Substitutions in a minibinder against an Imm43 family immunity protein

The target was an Imm43 family immunity protein from Xenorhabdus bovienii, possibly just one domain of it. Its binding site was a broad surface of strands and loops, flanked by helices, against which a 64-residue minibinder laid its own strands.

Target sequence: MTLTCKKLLATSIKDGETIRDDLNYIYFTNNDDFLDFDKSKLEEDRYRGVIPHKLVFSEKVLSYDIFAITGTLLSGHIFLSEMVAEKFFEKKIAGLKLIKSEDAFKEYCLDYGYDIEINKKKAKRRLP

Starting binder: MKKKPGYTVEIDFDDFFEQLKDKPDLIEAKFELPDGKIVTLRGKKKDVFRKIIEEYGAILLIHN

Predicted starting complex, target first:
């Protein structure tokens, strides 16, 4: 897995003033299988989104300080080793929050207003 | 030494926009997609950053 950081430039339209100079767009160019699909508890919602009721990571993640997963509604979320997370806590970086991995989807639901009951398969494919 | 995955990082929206309350409201954001294409978004800062996070993926703030 390869982590790529690209500068995100945000400026004022009025005068070109920099809004923040510490923003980066992060992406991974190699999407290895970091999720243990056999042990994880996954459920498809009605839009083909994959609800991660329980995330179980493969042993591959033990070699990484920073990684992302694919294949669930948490795709693109950054996961940190405990060592790296401790450094983030010490620096108290503004605008970020650290969430225990087991609470990641719960926080996603709160942040995005995702309602599991509404988004699960309730009705057939008929459309009005 | 094992590197156990303990946490995920998310944007704290309230704190993020509190840091920007004194900045101009209309902004332009530029960034490069994985395929090399440049995206430029313009509009109110809350709308621009929300679109970046929700439609283009997470933003990770890297301290220097």
């Amino acid at each position: 897995m390869t982590l790529t950081c690209k500068k995100l430039l945000a400026t004022s339209i009025k005068d070109g003033e920099t809004i923040r100079d510490d923003l980066n767009y992060i992406y991974f160019t190699n999407n290895d299988d970091f999720l243990d699909f056999d042990k994880s508890k996954l459920e498809e919602d009605r839009y083909r989104g994959v609800i991660p009721h329980k995330l179980v990571f493969s042993e591959k993640v033990l070699s990484y300080d920073i990684f992302a997963i694919t294949g669930t509604l948490l795709s693109g979320h950054i996961f940190l080793s405990e060592m790296v997370a401790e450094k983030f806590f010490e620096k108290k970086i503004a605008g970020l929050k650290l969430i225990k991995s087991e609470d990641a989807f719960k926080e996603y639901c709160l942040d995005y207003g995702y309602d599991i009951e509404i988004n699960k398969k309730k009705a057939k494919r008929r459309l009005p | 030494m094992k590197k156990k995955p303990g946490y995920t990082v998310e944007i704290d929206f309230d704190d993020f926009f509190e840091q920007l309350k004194d900045k101009p409201d209309l902004i332009e954001a530029k960034f490069e997609l994985p395929d090399g294409k440049i995206v430029t978004l313009r509009g109110k800062k809350k709308d621009v950053f929300r679109k970046i996070i929700e439609e283009y993926g997470a933003i990770l703030l890297i301290h220097n």

None of these binders was made or tested, so all structures and binding effects are computed predictions. All substitutions were in the binder, and each variant was built on and compared with the template, meaning the best design up to that point.

Leu20Ala+Lys30Glu was expected to lower affinity for the target. Leu20, in the binder's first helix, had packed against target Ile19 and Arg20, while Lys30, in its second strand, had paired through the backbone with target Leu9. The variant had no reliable modelled pose, so lost packing and charge reversal remained only possible explanations.

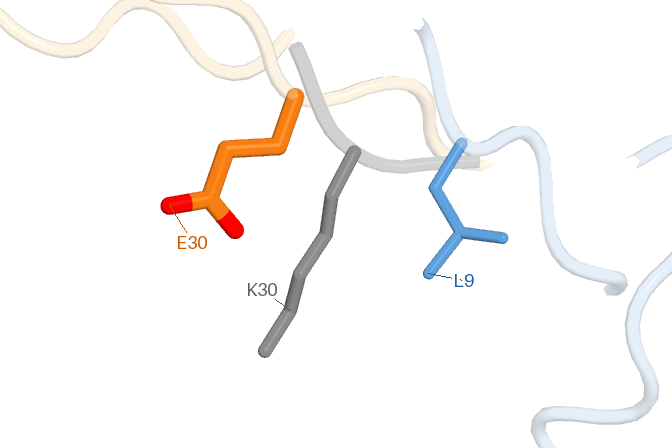
Lys30Glu near target Leu9, with the old side chain gray, the new one orange and target residues blue. The close-ups each come from a single predicted structure, whose polar contacts are dashed; a bond that most other predictions lack is treated as absent in the text.

For the Thr8Val+Ala58Asp variant, predicted affinity held steady. In the binder's first strand, valine lacked the hydroxyl that had bonded to the backbone of target Ile78, but it packed against target His77, Phe79 and Ala104. Binder loop position 58 only grazed the target with either residue. The template stayed.

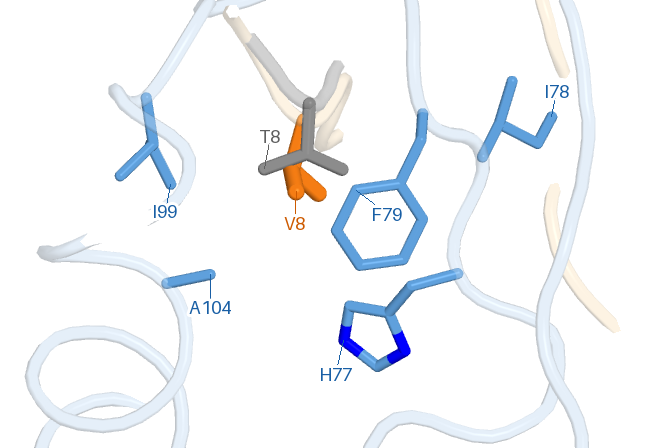
Thr8Val among target His77, Ile78, Phe79, Ile99 and Ala104.

The Thr8Val+Gly57Asp+His63Phe variant was predicted to bind far more strongly, and became the template. In the binder's fourth strand, His63 had packed only against target Ile93. Phe63 also reached target Cys5 and Asn24, and its backbone bonded to target Asp22 and Asn24. Val8 again traded a hydrogen bond for packing, while binder Asp57, in a loop, hardly met the target. The more hydrophobic ring at 63 was a plausible contributor, though it was not isolated.

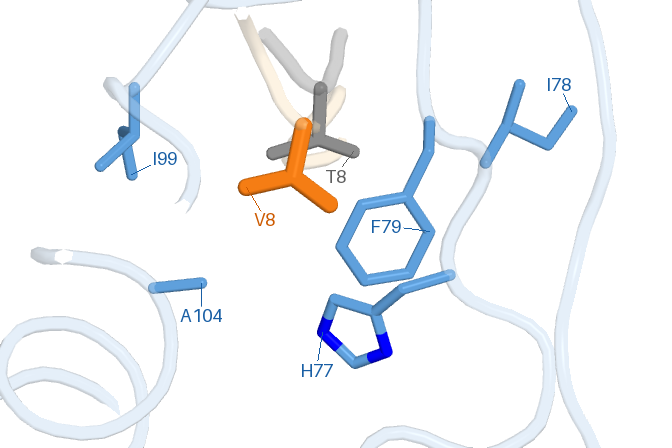
Thr8Val beside target His77, Ile78, Phe79, Ile99 and Ala104.

The bottom line on Asp15Glu+Asn64Ser was poorer predicted binding. From the binder's first helix, Asp15 had hydrogen-bonded to the backbone of target Gly95. Glutamate merely packed there, perhaps being too long for that geometry. At the binder's C-terminus, Ser64 lacked the bond that Asn64 had made to target Lys91.

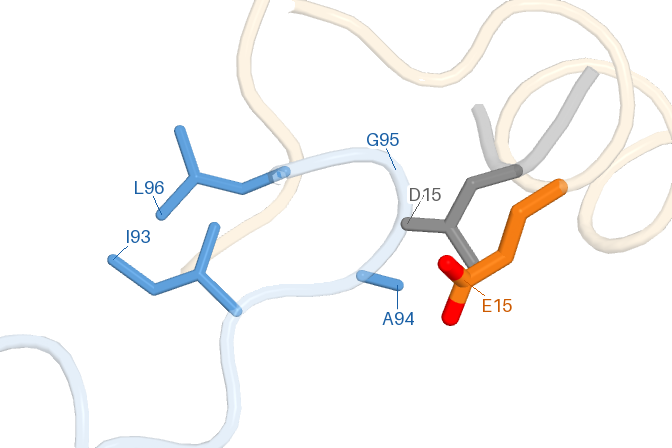
Asp15Glu beside target Ile93, Ala94, Gly95 and Leu96.

With Lys23Leu+Pro34Asn+Ile59Phe in place, modelled binding was weaker than for the template. Both loop replacements kept their neighbors, Leu23 against target Ile19 and Arg20, and Asn34 against target Tyr27. In the fourth strand, Phe59 added packing with target Phe28, Ile66 and Phe88, but binder Val9, Glu10 and Asp12 each lost a contact. The bulky ring may have disturbed the first strand's fit.

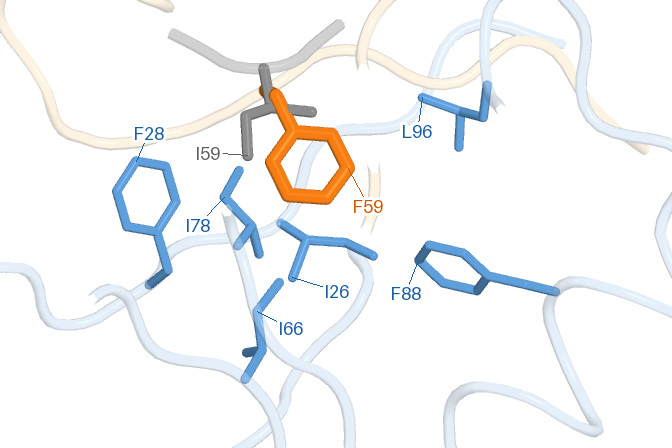
Ile59Phe among target Ile26, Phe28, Ile66, Ile78 and Phe88.

With Val8Ser+Phe49Lys+Ala58Ser, the binder was expected to bind far less avidly, and no dependable pose emerged. Phe49, in the binder's second helix, had covered target Leu8, Ala10, Ile19 and Leu23, a greasy patch that seemed a poor home for lysine. Serine also offered less packing surface than binder Val8 had given target Phe79 and Ile99, and binder Ala58 had rested on target Tyr27.

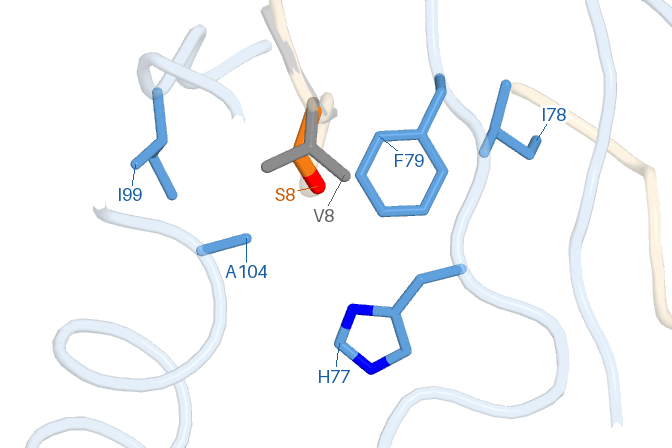
Val8Ser with target His77, Phe79, Ile99 and Ala104.

Lys4Ala+Ile62Val was expected to reduce affinity. In the fourth strand, binder Ile62 had packed against target Arg20, Asp22 and Leu23 and paired with the backbone of target Ala94. The shorter valine retained only the Asp22 contact. Ala4, in the binder's opening loop, gained packing on target Phe57, apparently too little to compensate.

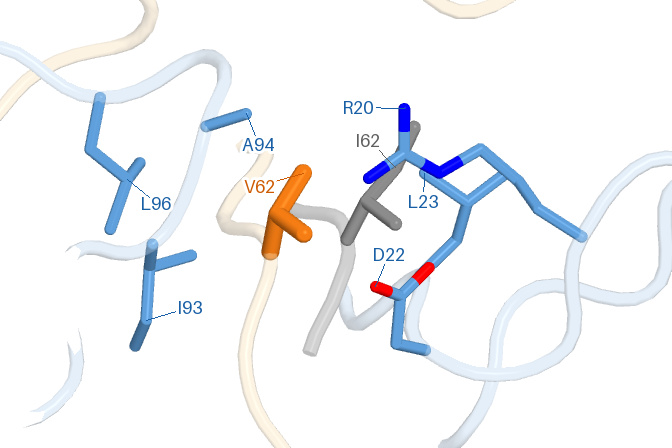
Ile62Val near target Arg20, Asp22, Leu23 and Ala94.

For the Ile11Phe+Pro24Phe variant, predicted affinity declined. First-strand position 11 only brushed target Gly95 either way, and binder loop residue Phe24 added target Glu17 to proline's contacts with target Ser12 and Ile19. However, binder Glu10, Asp12 and Asp15 lost packing, suggesting that the added bulk shifted neighboring segments.

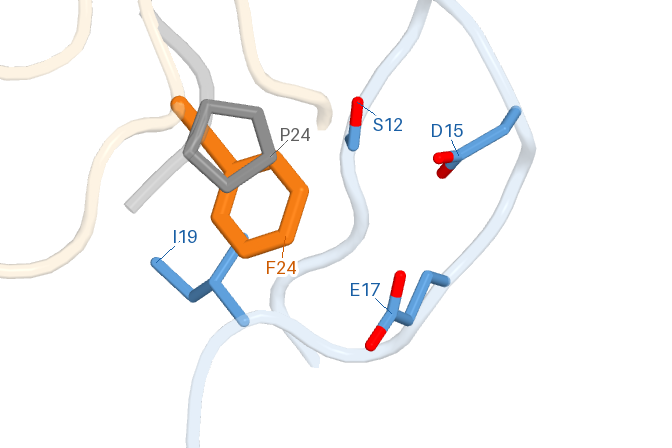
Pro24Phe near target Ser12, Glu17 and Ile19.

The Gly6Asn+Ile27Val+Phe63Ser variant probably bound less strongly, going by the prediction. In the first strand, Asn6 kept glycine's backbone bonds to target Leu80 and Ser101 and added a bond to target Glu82. The other substitutions removed hydrophobic surface, plausibly outweighing that gain. Second-strand Val27 lost target Thr11, and Ser63 lost all the ring's packing on target Cys5, Asn24 and Ile93.

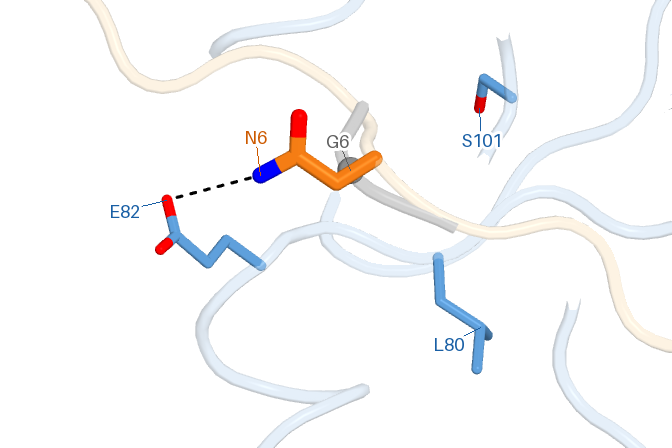
Gly6Asn beside target Leu80, Glu82 and Ser101.

The bottom line on Leu33Phe+Gly43Asn was much poorer predicted binding, with no trustworthy pose. Binder Leu33 and Gly43, in the second and third strands, had only skimmed target Tyr27 and Ile13, respectively. The contacts did not explain the drop, though larger side chains might have strained the binder's own fold.

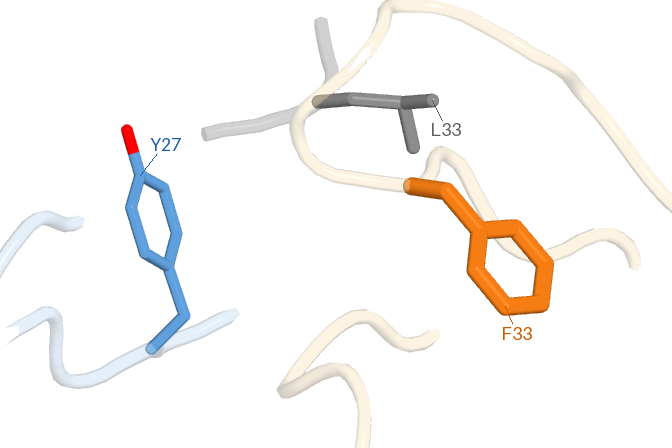
Leu33Phe near target Tyr27.

With Leu26Glu+Phe63Ser in place, computed binding was weaker than for the template. Second-strand Glu26 preserved leucine's backbone pairing and packing with target Ile13, although it put a charge beside that nonpolar residue. Ser63 hydrogen-bonded to target Asn24 but again gave up the ring's packing. Both serine variants were thus consistent with a preference for hydrophobic bulk at 63.

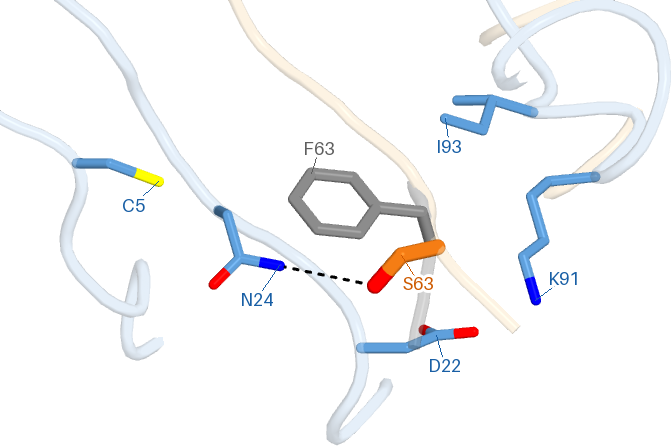
Phe63Ser among target Cys5, Asp22, Asn24 and Ile93.

With Ile27Phe+Ile52Leu, the binder was predicted to hold the target far less avidly. Phe27 kept packing on target Ile19 but lost target Thr11, while Leu52, in the second helix, still touched target Leu8. Binder Asp12, Asp15 and Phe16 also lost packing along target residues 94 to 96. Altered side-chain shapes may have moved the first helix, but the contacts hardly accounted for so large a decline.

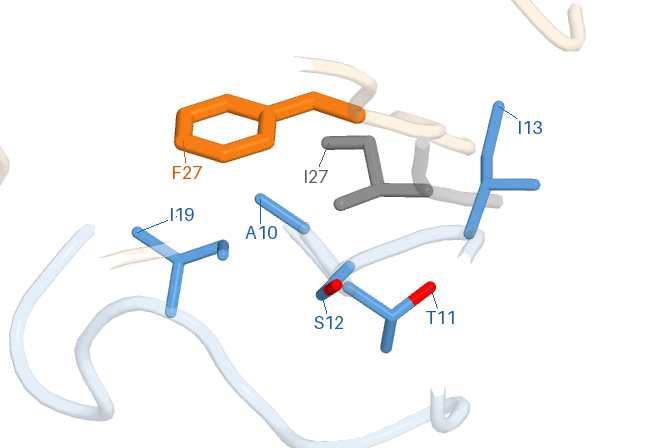
Ile27Phe near target Thr11 and Ile19.

Pro34Lys+Ala58Asp was expected to raise affinity, and was carried forward. Both binder loop residues had simply packed against target Tyr27. Lys34 kept that contact and hydrogen-bonded to the backbone of target Phe28, while Asp58 swapped it for backbone pairing with the same Phe28. Securing this stretch of target backbone plausibly helped, although Ala58Asp had brought no gain alongside Thr8Val earlier.

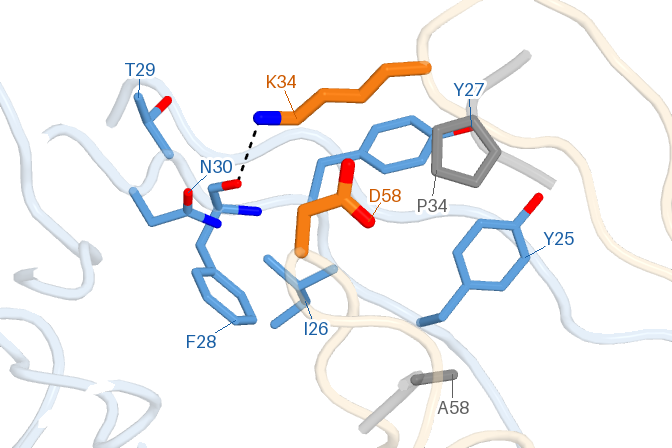
Pro34Lys+Ala58Asp beside target Tyr27 and Phe28.

For the Gly6His+Glu10Ser variant, modelled affinity fell. His6 packed against target Phe57 and Phe67 but lost glycine's backbone pairing with target Leu80, suggesting that the ring displaced the first strand. Further along it, Ser10 bonded to target Asp111 but gave up glutamate's bond to target His77 and its packing on His77 and Ile99.

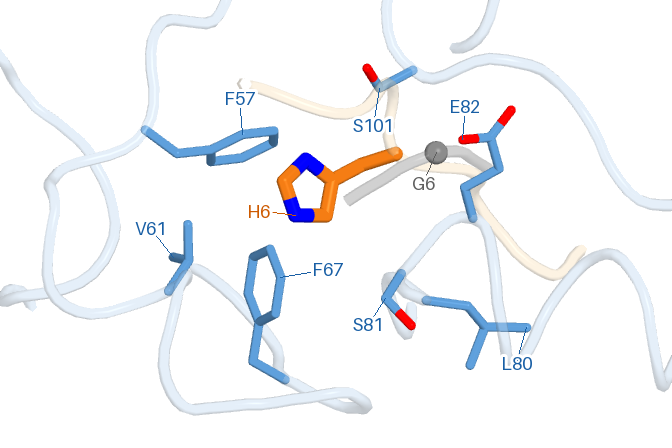
Gly6His among target Phe57, Phe67, Leu80 and Ser101.

The Tyr7Phe+Val8Tyr+Lys23Gln variant was predicted to bind about as strongly as the template, which was retained. Phe7 kept all of tyrosine's contacts, including target Ala85, Phe89 and Leu98, so the hydroxyl looked dispensable. Tyr8 reached target Leu74 and Glu107 and bonded to target His77, while binder Glu10 lost its own bond to that histidine. Gln23, like lysine, bonded to the backbone of target Ile19, but no longer packed on target Arg20.

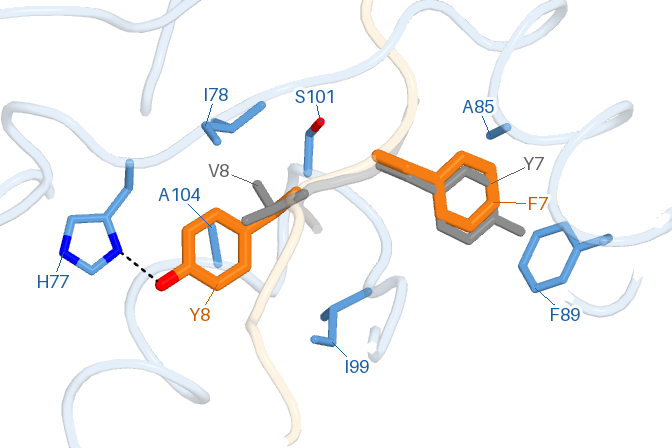
Tyr7Phe+Val8Tyr among target His77, Ala85, Phe89, Ile99 and Ala104.

The bottom line on Pro5Met+Ala29Leu was essentially unchanged predicted binding, so neither was kept. Met5, in the opening loop, preserved proline's packing on target Phe57 and Phe67 and added target Ser81. Second-strand Leu29 packed against target Leu8 and Ala10, which alanine had scarcely reached. Larger nonpolar residues seemed to fit here without net benefit.

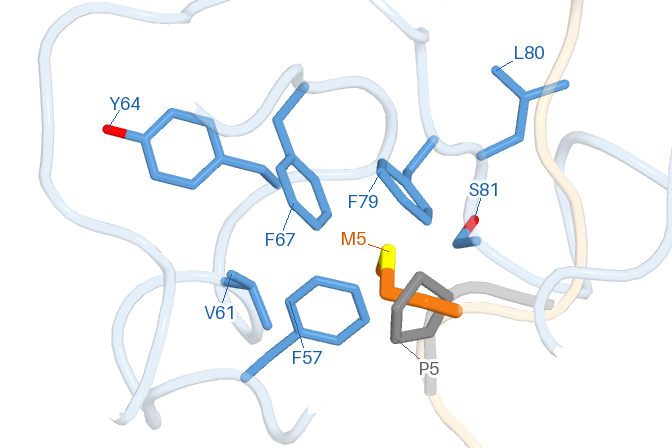
Pro5Met near target Phe57, Phe67 and Ser81.

With Val9Arg+Phe16Leu+Lys23Leu in place, predicted binding was weaker than for the template. First-strand Val9 had sat against target Leu80, Leu96 and Leu98. Arginine exchanged Leu80 for target Ile78 and brought a charge into this nonpolar cluster, a likely cost. Leu23 could not make lysine's bond to the backbone of target Ile19, and first-helix position 16 remained barely in contact.

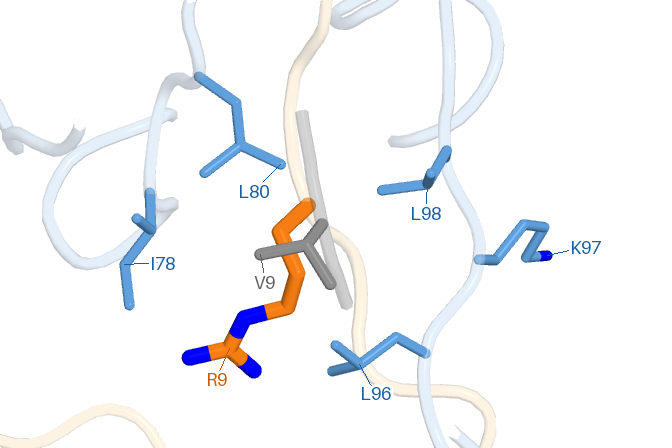
Val9Arg among target Ile78, Leu80, Leu96 and Leu98.

With Glu32Asp+Asp58Lys, the binder was expected to bind much as before, and the template stood. Second-strand Asp32 retained glutamate's salt bridge with target Lys6 and its bonds to target Tyr25 and Tyr27. Lys58 kept the backbone pairing with target Phe28 despite the reversed charge, although binder Lys34 lost its bond there. The charge at 58 seemed to matter little.

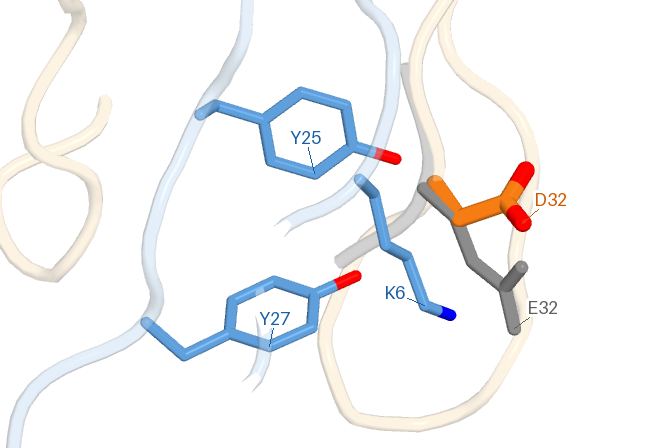
Glu32Asp near target Lys6, Tyr25 and Tyr27.

Val8Lys+Glu32Met was expected to raise affinity, and became the template. Lys8 kept valine's packing, added target Ile99 and hydrogen-bonded to target His77, which binder Glu10 released. Met32 lost the salt bridge with target Lys6 but preserved the backbone-mediated bonds to target Tyr25 and Tyr27. Lysine's nonpolar stem and polar tip seemed to suit the site, but Tyr8 had also bonded to His77 without a gain, and methionine may have contributed.

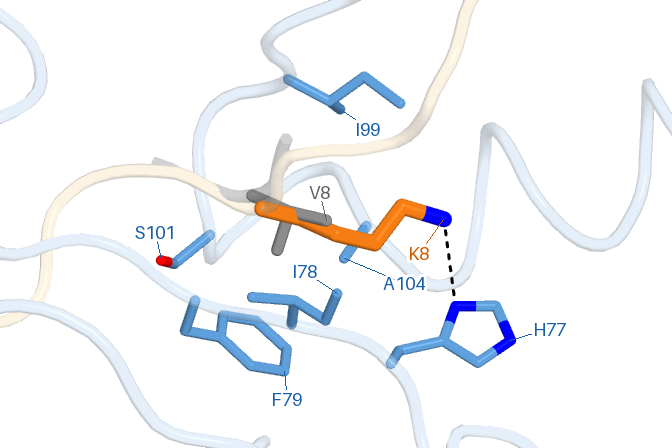
Val8Lys among target His77, Phe79, Ile99 and Ala104.

That variant was the best overall, with a confidently modelled interface and far stronger predicted binding than the start. It carried Thr8Lys+Glu32Met+Pro34Lys+Gly57Asp+Ala58Asp+His63Phe.

Final binder: MKKKPGYKVEIDFDDFFEQLKDKPDLIEAKFMLKDGKIVTLRGKKKDVFRKIIEEYDDILLIFN

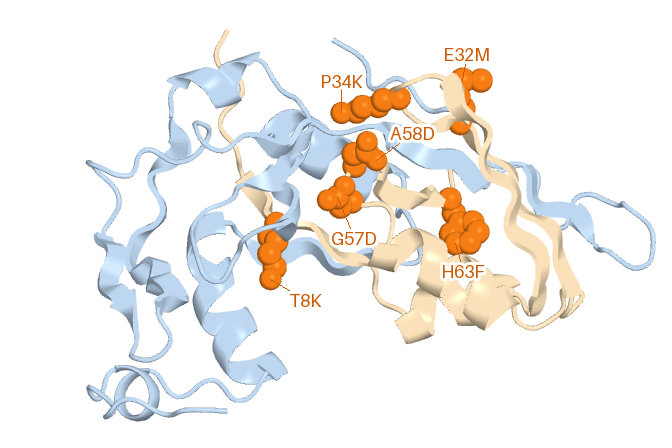
The final complex, with the target pale blue, the binder pale orange and side chains differing from the start as orange spheres.

Overall, the predictions favored a binder that paired backbones with the target along three segments. Binder positions 6 to 12 ran along target residues 78 to 80 and 95 to 101, positions 26 to 30 along target 9 to 13, and positions 58 to 64 along target 22 to 28. That last pairing shifted between models, with Phe63 finally resting on target Arg20 and Leu23.

As for binder side chains, the predictions favored glycine at 6, an aromatic at 7, a long residue with a polar tip at 8, and valine at 9. They also favored isoleucine at 27 and 62, phenylalanine at 49 and 63, and residues able to bond to the target's backbone at 15, 23 and 34. The salt bridge from 32 appeared expendable. The changes to avoid were charges in the nonpolar patches at 9 and 49, smaller residues at 62 and 63, and added rings at 6, 27 or 59. Because substitutions always came in groups, each of these preferences remained an inference.